Student: The target is the small subunit of bacterial exodeoxyribonuclease 7: MAQPTFETAFKQLEKIVAELESGDPPLETAIRKFEEGMRLARLCSRKLDETEKRISKLMEADDGRIEEQPLESPEAMDGSES

The starting binder is an antibody Fv: VH: DVQLQESGPGLVKPSQSLSLTCSVTGYSITSGGDYNWIRQFPGNKLEWMGYIDYVGILKYNPSLKNRVSITRDTSKNQFFLKLNSVTAEDTARYYCTRDADDFEYWGQGTLVTVSA VL: DIVMTQSQKFMSTSVGDRVSITCKASQNDDIWVAWYQQKPGQSPKLLIYSDTNRATGVPDRFTGSGSGTDFTLTINNMKSEDLADYFCQQDSELSSTFGAGTKLELK

Structure prediction before any mutation:
């Protein structure tokens, strides 16, 4: 587990944005902070996509439990996950 | 506290399947986190095998792609490893783990020997 | 796949020293780096995640640093309990891979 959580990454991104907006860092330092900010932003975006998949999975399981009439085929009822 | 414990056969014949169970106590595997299998070979090299997350979404190491399968039984608070078509190169200590925010929980590991 | 190379398999040190363990990634494809400590007969223990963040309960003498493809775990004021194997790990969108480890020994 090397990746930060969404919350940790977002807080770090907010800090970098504030530092860059201040205009204080020298140019080379500002470039490195910008690059780190981009890496954090991509991670945050990916974590949000993963959250959407998790929500869809939970909603799908809920719907899937009532998908078929019980008398057609027991094997069509996959009543397995979550 | 959260505890993980691996169990399963310690000896497997080549070409068969390796099957392991991770029993989790102190935390529901549906409440959060990623639940991983990691193995350590003779000589100490570590390899991440894959995970199942708390909603059942899977991710596998591409180098193991068609051989590895991870499943779970939420009613028993357990998750499972299946590794197909084993060879002697699959001899390792197998760990199950849970990723939390700033901490990782590791089982003690179980030795699996693949011997012809 | 991204290979993590720990070029030093063994490092000799003394109590009180500053020790730096290095790890080089074969490419920089948006990776994140962790460091693990493993003592004989024990499971690996997470020390550092997200390149620089200490995990819960890890002393502040352990410091992670690095950028691009070059990453370093530094132990300031080496203690006898720090004698162990150390592994780097990368996470990327596609996979996770470990270095082969560095064993820290007394001189």
């Amino acid at each position: 587990m090397a990746q930060p959580t969404f919350e940790t990454a977002f807080k770090q991104l907010e800090k970098i944005v504030a530092e860059l907006e201040s205009g204080d860092p020298p140019l080379e330092t500002a470039i490195r902070k910008f690059e780190e900010g981009m890496r954090l932003a991509r991670l945050c975006s990916r974590k949000l996509d993963e959250t959407e998949k998790r929500i869809s999975k939970l909603m799908e399981a809920d719907d899937g439990r009532i998908e078929e009439q019980p008398l057609e085929s027991p094997e069509a009822m996959d009543g397995s996950e979550s | 506290d959260v505890q993980l414990q691996e169990s399963g056969p310690g000896l497997v014949k080549p070409s068969q399947s390796l099957s392991l169970t991770c029993s989790v106590t102190g935390y529901s595997i549906t409440s959060g986190g990623d639940y991983n299998w990691i193995r350590q070979f003779p000589g100490n090299k570590l390899e991440w095998m894959g995970y199942i997350d708390y909603v059942g979404i899977l991710k596998y190491n591409p180098s193991l792609k068609n051989r590895v399968s991870i499943t779970r039984d939420t009613s028993k608070n357990q998750f499972f490893l299946k590794l197909n078509s084993v060879t002697a190169e699959d001899t390792a200590r197998y760990y199950c783990t849970r990723d939390a925010d700033d901490f990782e929980y590791w089982g003690q590991g179980t030795l699996v020997t693949v011997s012809a | 796949d991204i290979v993590m190379t720990q070029s030093q398999k063994f490092m000799s040190t003394s109590v009180g020293d500053r020790v730096s363990i290095t790890c080089k990634a074969s490419q920089n494809d948006d990776i994140w780096v962790a460091w693990y400590q493993q003592k004989p007969g024990q499971s690996p223990k997470l020390l550092i995640y997200s390149d620089t963040n200490r995990a819960t309960g890890v002393p502040d003498r352990f410091t992670g640093s690095g950028s691009g493809t070059d990453f370093t775990l530094t132990i300031n004021n080496m203690k006898s309990e720090d004698l162990a194997d150390y592994f780097c790990q990368q996470d990327s969108e596609l996979s996770s891979t470990f270095g082969a480890g560095t064993k820290l020994e007394l001189k």

Where does it sit?

Tutor: Against the target's N-terminal loop and a helical surface rich in arginine and lysine. Nothing here comes from an assay: structures and effects on binding alike are a model's predictions. Numbering is sequential along each chain, and each candidate is built from and compared with the best design so far, the incumbent.

Student: Light-chain N53 grazes target T8 and Q12, and light-chain S92 grazes target Q3. Up, down or flat: how does N53→K/S92→D affect binding?

Tutor: Flat, by prediction, so the incumbent stays. The lysine only brushes target Q12 and the aspartate has no steady partner, suggesting these rim positions contribute little directly.

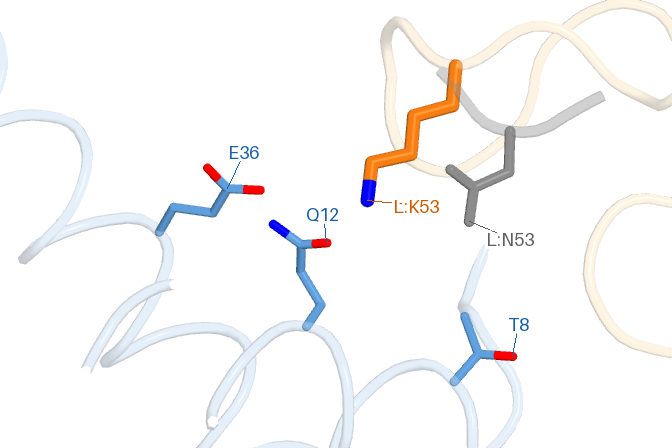
Light-chain N53→K is shown with the old side chain gray, the new one orange, and target T8, Q12 and E36 blue. Only one of the repeated predictions is pictured each time, with dashes for its possible hydrogen bonds; the description keeps to bonds found in a majority of the models.

Student: Heavy-chain G56 skims target K57, and light-chain D51 forms a salt bridge with target R39. Would G56→A/D51→Q be a gain or a loss?

Tutor: A predicted loss. The pose shifts, alanine makes no lasting contact, and glutamine hardly reaches R39. Removing the charge may be the cost, even though light-chain D30 picks up a bridge to that arginine.

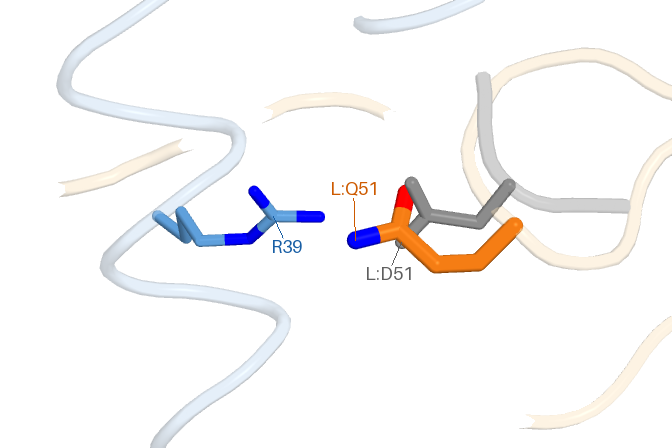
Light-chain D51→Q is shown beside target R39.

Student: Heavy-chain Y54 rests on target R54, light-chain D30 pairs with target R42, and light-chain W32 nestles among target A2, Q3, P4, R39, L40 and L43. Does Y54→Q/D30→Y/W32→V gain or lose affinity?

Tutor: It is predicted to lose a great deal, and no reliable pose emerges. Valine may be too small to fill the tryptophan's space, but any of the swaps could contribute.

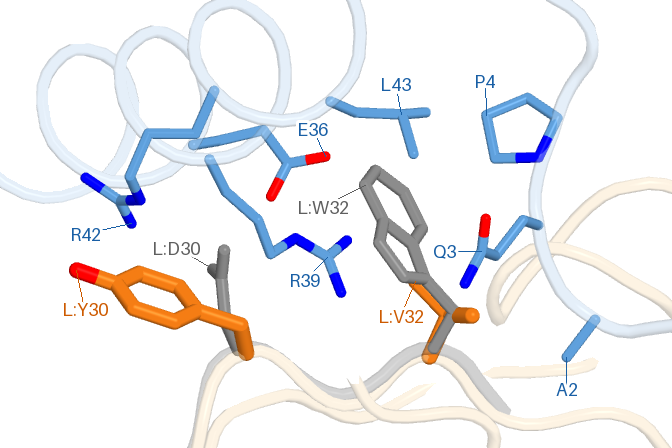
Light-chain W32→V/D30→Y is laid onto the incumbent's pose near target P4, R39, R42 and L43.

Student: Would heavy-chain G56→E with light-chain W32→N/A34→W hurt how the binder sticks? A34, like W32, lies against target A2.

Tutor: Yes, it's predicted to hurt badly, and the binder cannot be placed with confidence. Plausibly, asparagine gives up the ring's broad packing while tryptophan overcrowds the alanine's niche.

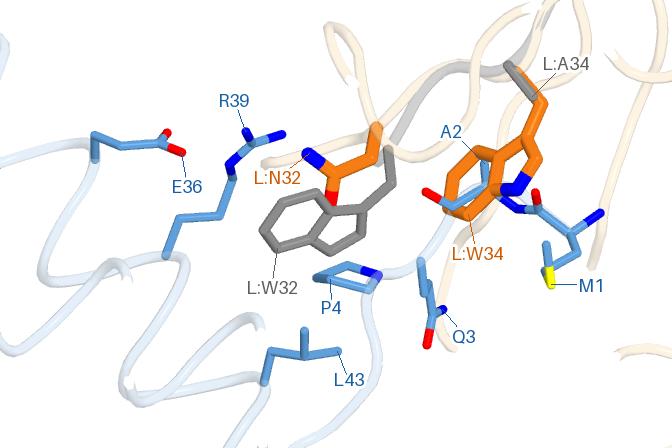
Light-chain W32→N/A34→W is laid onto the incumbent's pose near target M1, A2, P4 and R39.

Student: How does light-chain W32→F alone, between the target's loop and helix, affect recognition?

Tutor: Predicted recognition improves, making this the incumbent. Phenylalanine touches the same target residues. Light-chain D30 gains packing against target R42 and light-chain Y49 against target P4, though light-chain S50 loses a hydrogen bond to target A2. A smaller aromatic ring may let its neighbours settle closer.

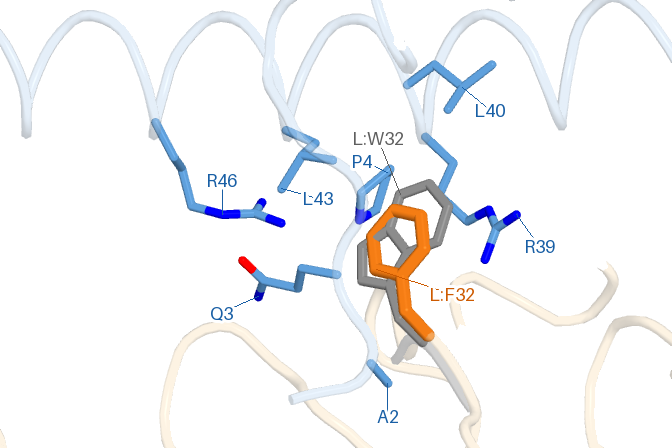
Light-chain W32→F is shown among target A2, Q3, P4, R39, L40 and L43.

Student: Light-chain D91 lies against target M1, A2 and Q3 and hydrogen-bonds to A2's backbone. What happens to binding with D91→N?

Tutor: It is expected to drop sharply. Asparagine keeps the packing, but the hydrogen bond disappears and the pose moves. Since the side chains are nearly the same size, the carboxylate, a stronger acceptor for a backbone NH, is probably what matters.

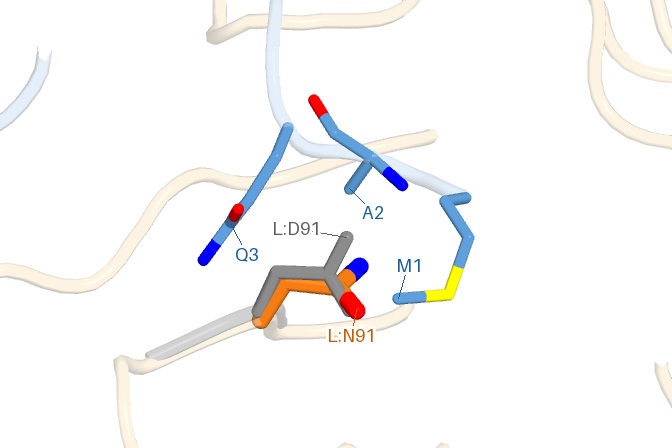
Light-chain D91→N is shown by target M1, A2 and Q3, with the old binder laid onto the new pose.

Student: Heavy-chain Y54 and V55 both lean on target R54, and V55 also meets target K57 and L58. Up, down or flat for Y54→E/V55→E?

Tutor: Down, in the model. Heavy-chain E55 bridges to target R54, but E54 finds no stable partner, and in the shifted pose heavy-chain D34 and D53 lose their own bridges to that arginine. The extra acids seem to displace existing pairs while sacrificing packing.

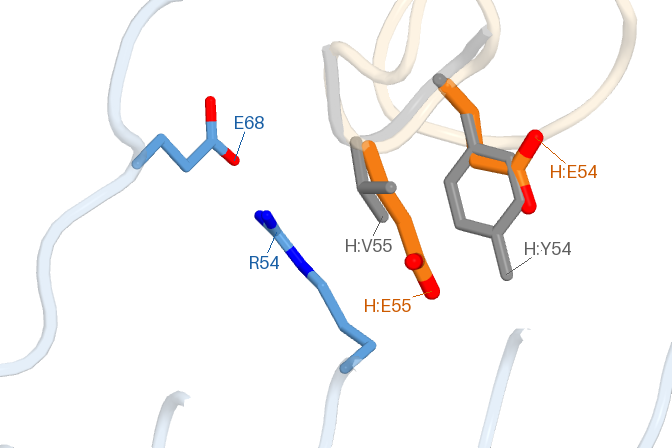
Heavy-chain Y54→E/V55→E is shown with target R54 and E68, the old binder overlaid on the new pose.

Student: Heavy-chain E104 hydrogen-bonds to target M1's backbone. Is heavy-chain Y54→P/E104→R with light-chain D51→S, which also changes partners of target R54 and R39, a gain or a loss?

Tutor: A large predicted loss. Proline leaves target R54, arginine merely brushes target M1, and serine only skims target A2 and R39. Contacts weaken across the site, so no single swap can take the blame.

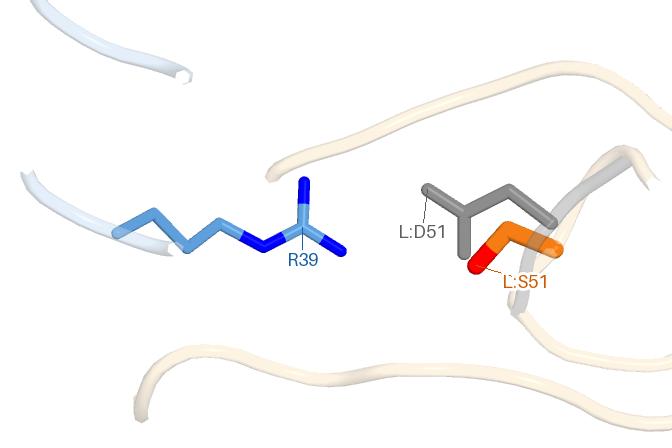
Light-chain D51→S is shown beside target R39.

Student: Heavy-chain D99 also touches target M1. Does heavy-chain D99→M/E104→D with light-chain F32→P, replacing the ring between loop and helix, gain or lose affinity?

Tutor: Computed affinity falls steeply, leaving no trustworthy pose to inspect. Proline removes the aromatic surface and may distort its loop, while the heavy-chain swaps could disturb the hold on target M1.

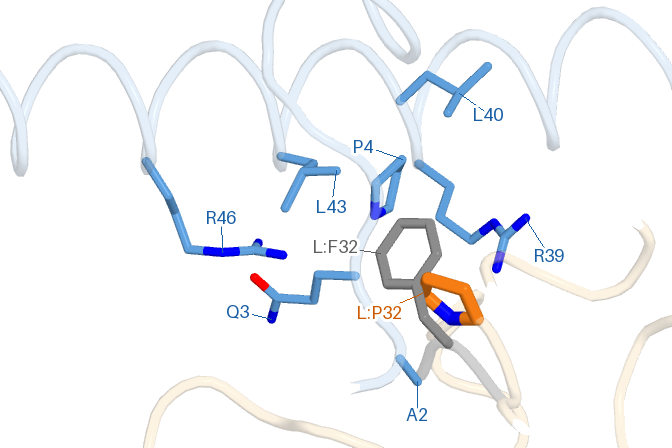
Light-chain F32→P is laid onto the incumbent's pose among target P4, R39, L40 and L43.

Student: Would light-chain V33→A/D51→N/E93→L hurt? The old residues respectively graze target A2, bridge to target R39 and rest against target R46.

Tutor: Yes, it's predicted to hurt. The pose shifts, with alanine and leucine keeping their predecessors' contacts, but asparagine scarcely meets R39. The missing salt bridge is the likeliest cause.

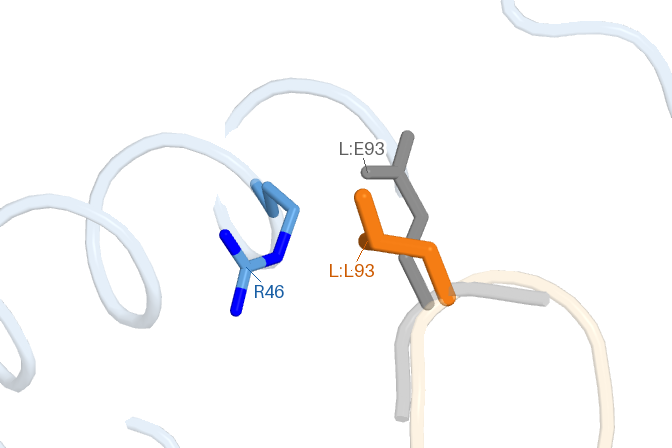
Light-chain E93→L is shown by target R46, with the old binder laid onto the new pose.

Student: Heavy-chain I57 lies against target K53 and R54. Light-chain S50 touches target P4 and bonds backbone to backbone with target A2. How does I57→T/S50→H affect recognition?

Tutor: It looks essentially the same in the model, so the incumbent stays. Histidine keeps serine's contacts and adds hydrogen bonds to target E36 and R39, while threonine moves to target E50 and T51. The shifted pose loses the bridges to target R54, so gains and losses may cancel.

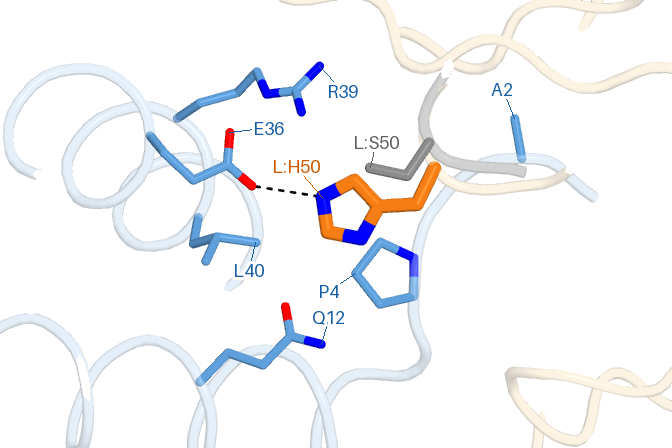
Light-chain S50→H is shown near target A2, P4, E36 and R39, the old binder overlaid on the new pose.

Student: What happens with heavy-chain G56→L/I57→F, by target K53, R54 and K57, plus light-chain S50→G, by target A2 and P4?

Tutor: Predicted binding stays put despite a shift in pose, and the swaps are not kept. Leucine just grazes K57, and phenylalanine packs where isoleucine does. Glycine loses P4 but retains the backbone bond to A2, which needs no side chain and may explain this position's tolerance.

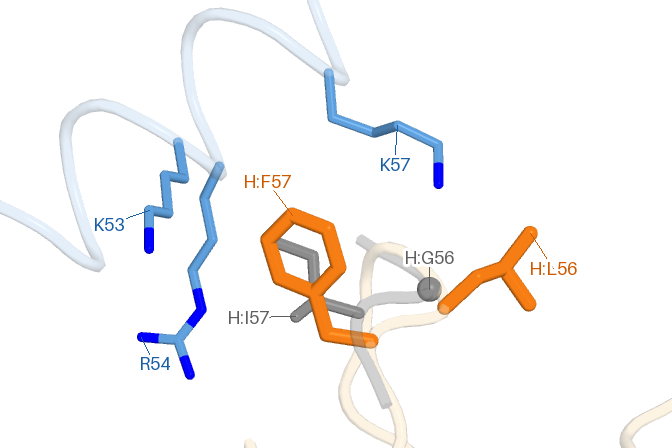
Heavy-chain G56→L/I57→F is shown with target K53, R54 and K57.

Student: Heavy-chain D101 rests on target T5. Up, down or flat for D101→N?

Tutor: Flat, as computed, and the incumbent holds. Asparagine rests on T5 too, so that contact apparently needs no charge.

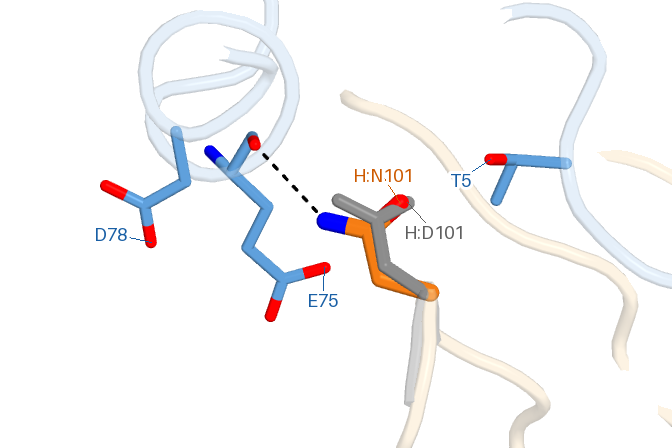
Heavy-chain D101→N is shown with target T5, E75 and D78, the old binder overlaid on the new pose.

Student: Is light-chain D51→S by itself, at the bridge to target R39, a gain or a loss?

Tutor: A predicted loss. Serine has no steady target contact, and light-chain D30 and Y49 lose packing against target R42 and A2. This isolates the position and suggests that its negative charge helps seat the surrounding light chain.

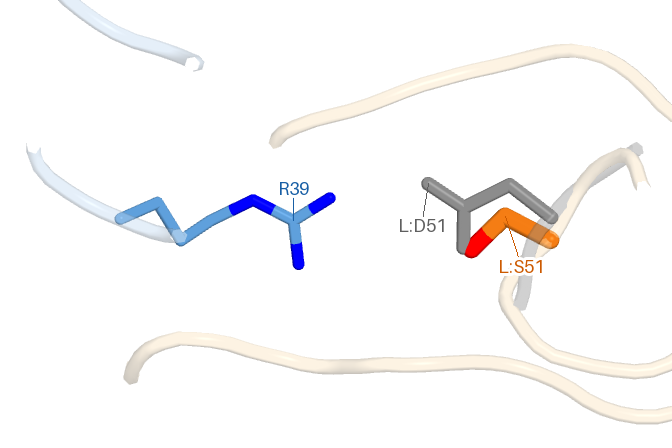
Light-chain D51→S is shown with target R39.

Student: Heavy-chain F103 has no consistent target contact. Does heavy-chain D101→N/F103→E, including that swap beside target T5, gain or lose affinity?

Tutor: It gains predicted affinity and becomes the incumbent. The pose adjusts: asparagine only brushes target T5, glutamate brushes target M1, and heavy-chain D102 gains hydrogen bonds to target T8 and T5's backbone. Since D101→N alone is neutral, F103→E seems responsible, alone or in combination, perhaps by putting an acid near the positive N-terminus.

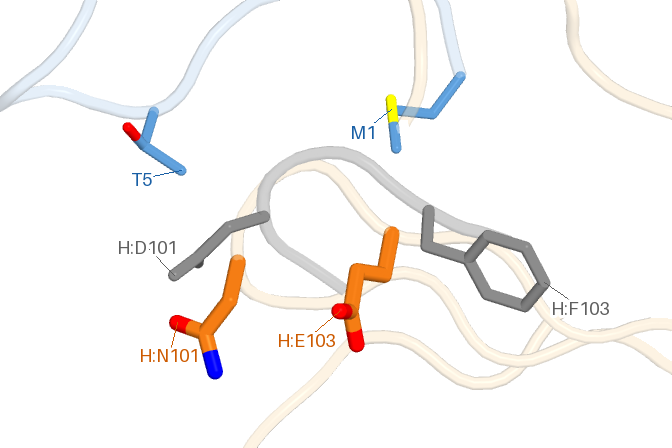
Heavy-chain D101→N/F103→E is shown by target M1 and T5, with the old binder laid onto the new pose.

Student: Would heavy-chain V55→E/G56→W with light-chain A34→V hurt? V55 covers target R54, K57 and L58, G56 skims K57, and A34 meets target A2.

Tutor: Yes, it's predicted to hurt severely. Glutamate bridges to R54, valine still meets A2, and tryptophan finds no steady partner. The pose shifts and heavy-chain D102 loses its hydrogen bonds. Lost hydrophobic packing or added bulk could be responsible.

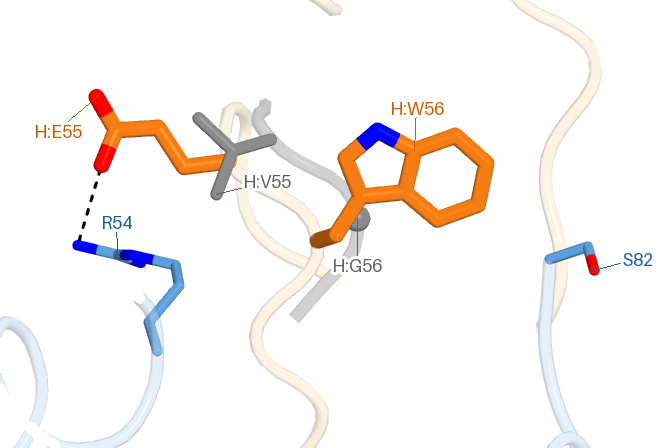
Heavy-chain V55→E/G56→W is shown with target R54 and S82, the old binder overlaid on the new pose.

Student: Heavy-chain D102 bonds to target T5 and T8, while light-chain N53 and S92 graze target T8 and Q3. What happens with D102→S/N53→L/S92→N?

Tutor: Predicted binding goes up, and this candidate becomes the incumbent. In a shifted pose, serine only skims target T5, leucine target T8 and Q12, and asparagine target Q3. Hydrogen bonds are actually lost, so the contacts don't explain the gain, and no swap can be singled out.

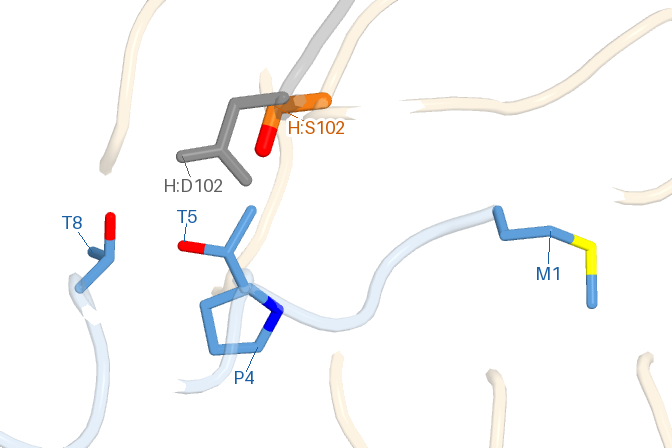
Heavy-chain D102→S is shown near target M1, P4, T5 and T8.

Student: Which design is best overall?

Tutor: That one, carrying heavy-chain D101→N/D102→S/F103→E and light-chain W32→F/N53→L/S92→N. It is predicted to bind far better than the start, with a confidently modelled interface: VH: DVQLQESGPGLVKPSQSLSLTCSVTGYSITSGGDYNWIRQFPGNKLEWMGYIDYVGILKYNPSLKNRVSITRDTSKNQFFLKLNSVTAEDTARYYCTRDANSEEYWGQGTLVTVSA VL: DIVMTQSQKFMSTSVGDRVSITCKASQNDDIFVAWYQQKPGQSPKLLIYSDTLRATGVPDRFTGSGSGTDFTLTINNMKSEDLADYFCQQDNELSSTFGAGTKLELK

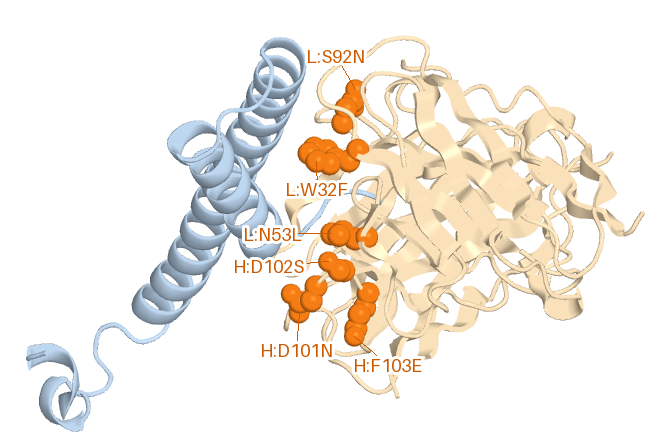
The final complex is shown with the target pale blue, the binder pale orange, and side chains that differ from the start as orange spheres.

Student: So what does this target want from a binder?

Tutor: The predictions favor a snug hold on its N-terminus, with heavy-chain E104 and light-chain Y36, S50 and D91 hydrogen-bonding to the backbone of target M1 and A2. Light-chain 91 strongly prefers aspartate to asparagine, whereas light-chain 50 seems tolerant. Between loop and helix, light-chain 32 does best with an aromatic ring, phenylalanine ahead of tryptophan.

Along the basic helix, they favor well-placed acids: light-chain D51 for target R39, light-chain D30 for target R42 and R46, and heavy-chain D34 and D53 for target R54. Heavy-chain Y54, V55 and I57 add hydrophobic packing. At the rim, they favor glutamate at heavy-chain 103, at least alongside N101.

They argue against neutralizing light-chain D51 or D91. Less certainly, since those swaps come in groups, they also disfavor removing the aromatic ring at light-chain 32, enlarging light-chain A34, and trading the packing at heavy-chain 54 and 55 for more acids.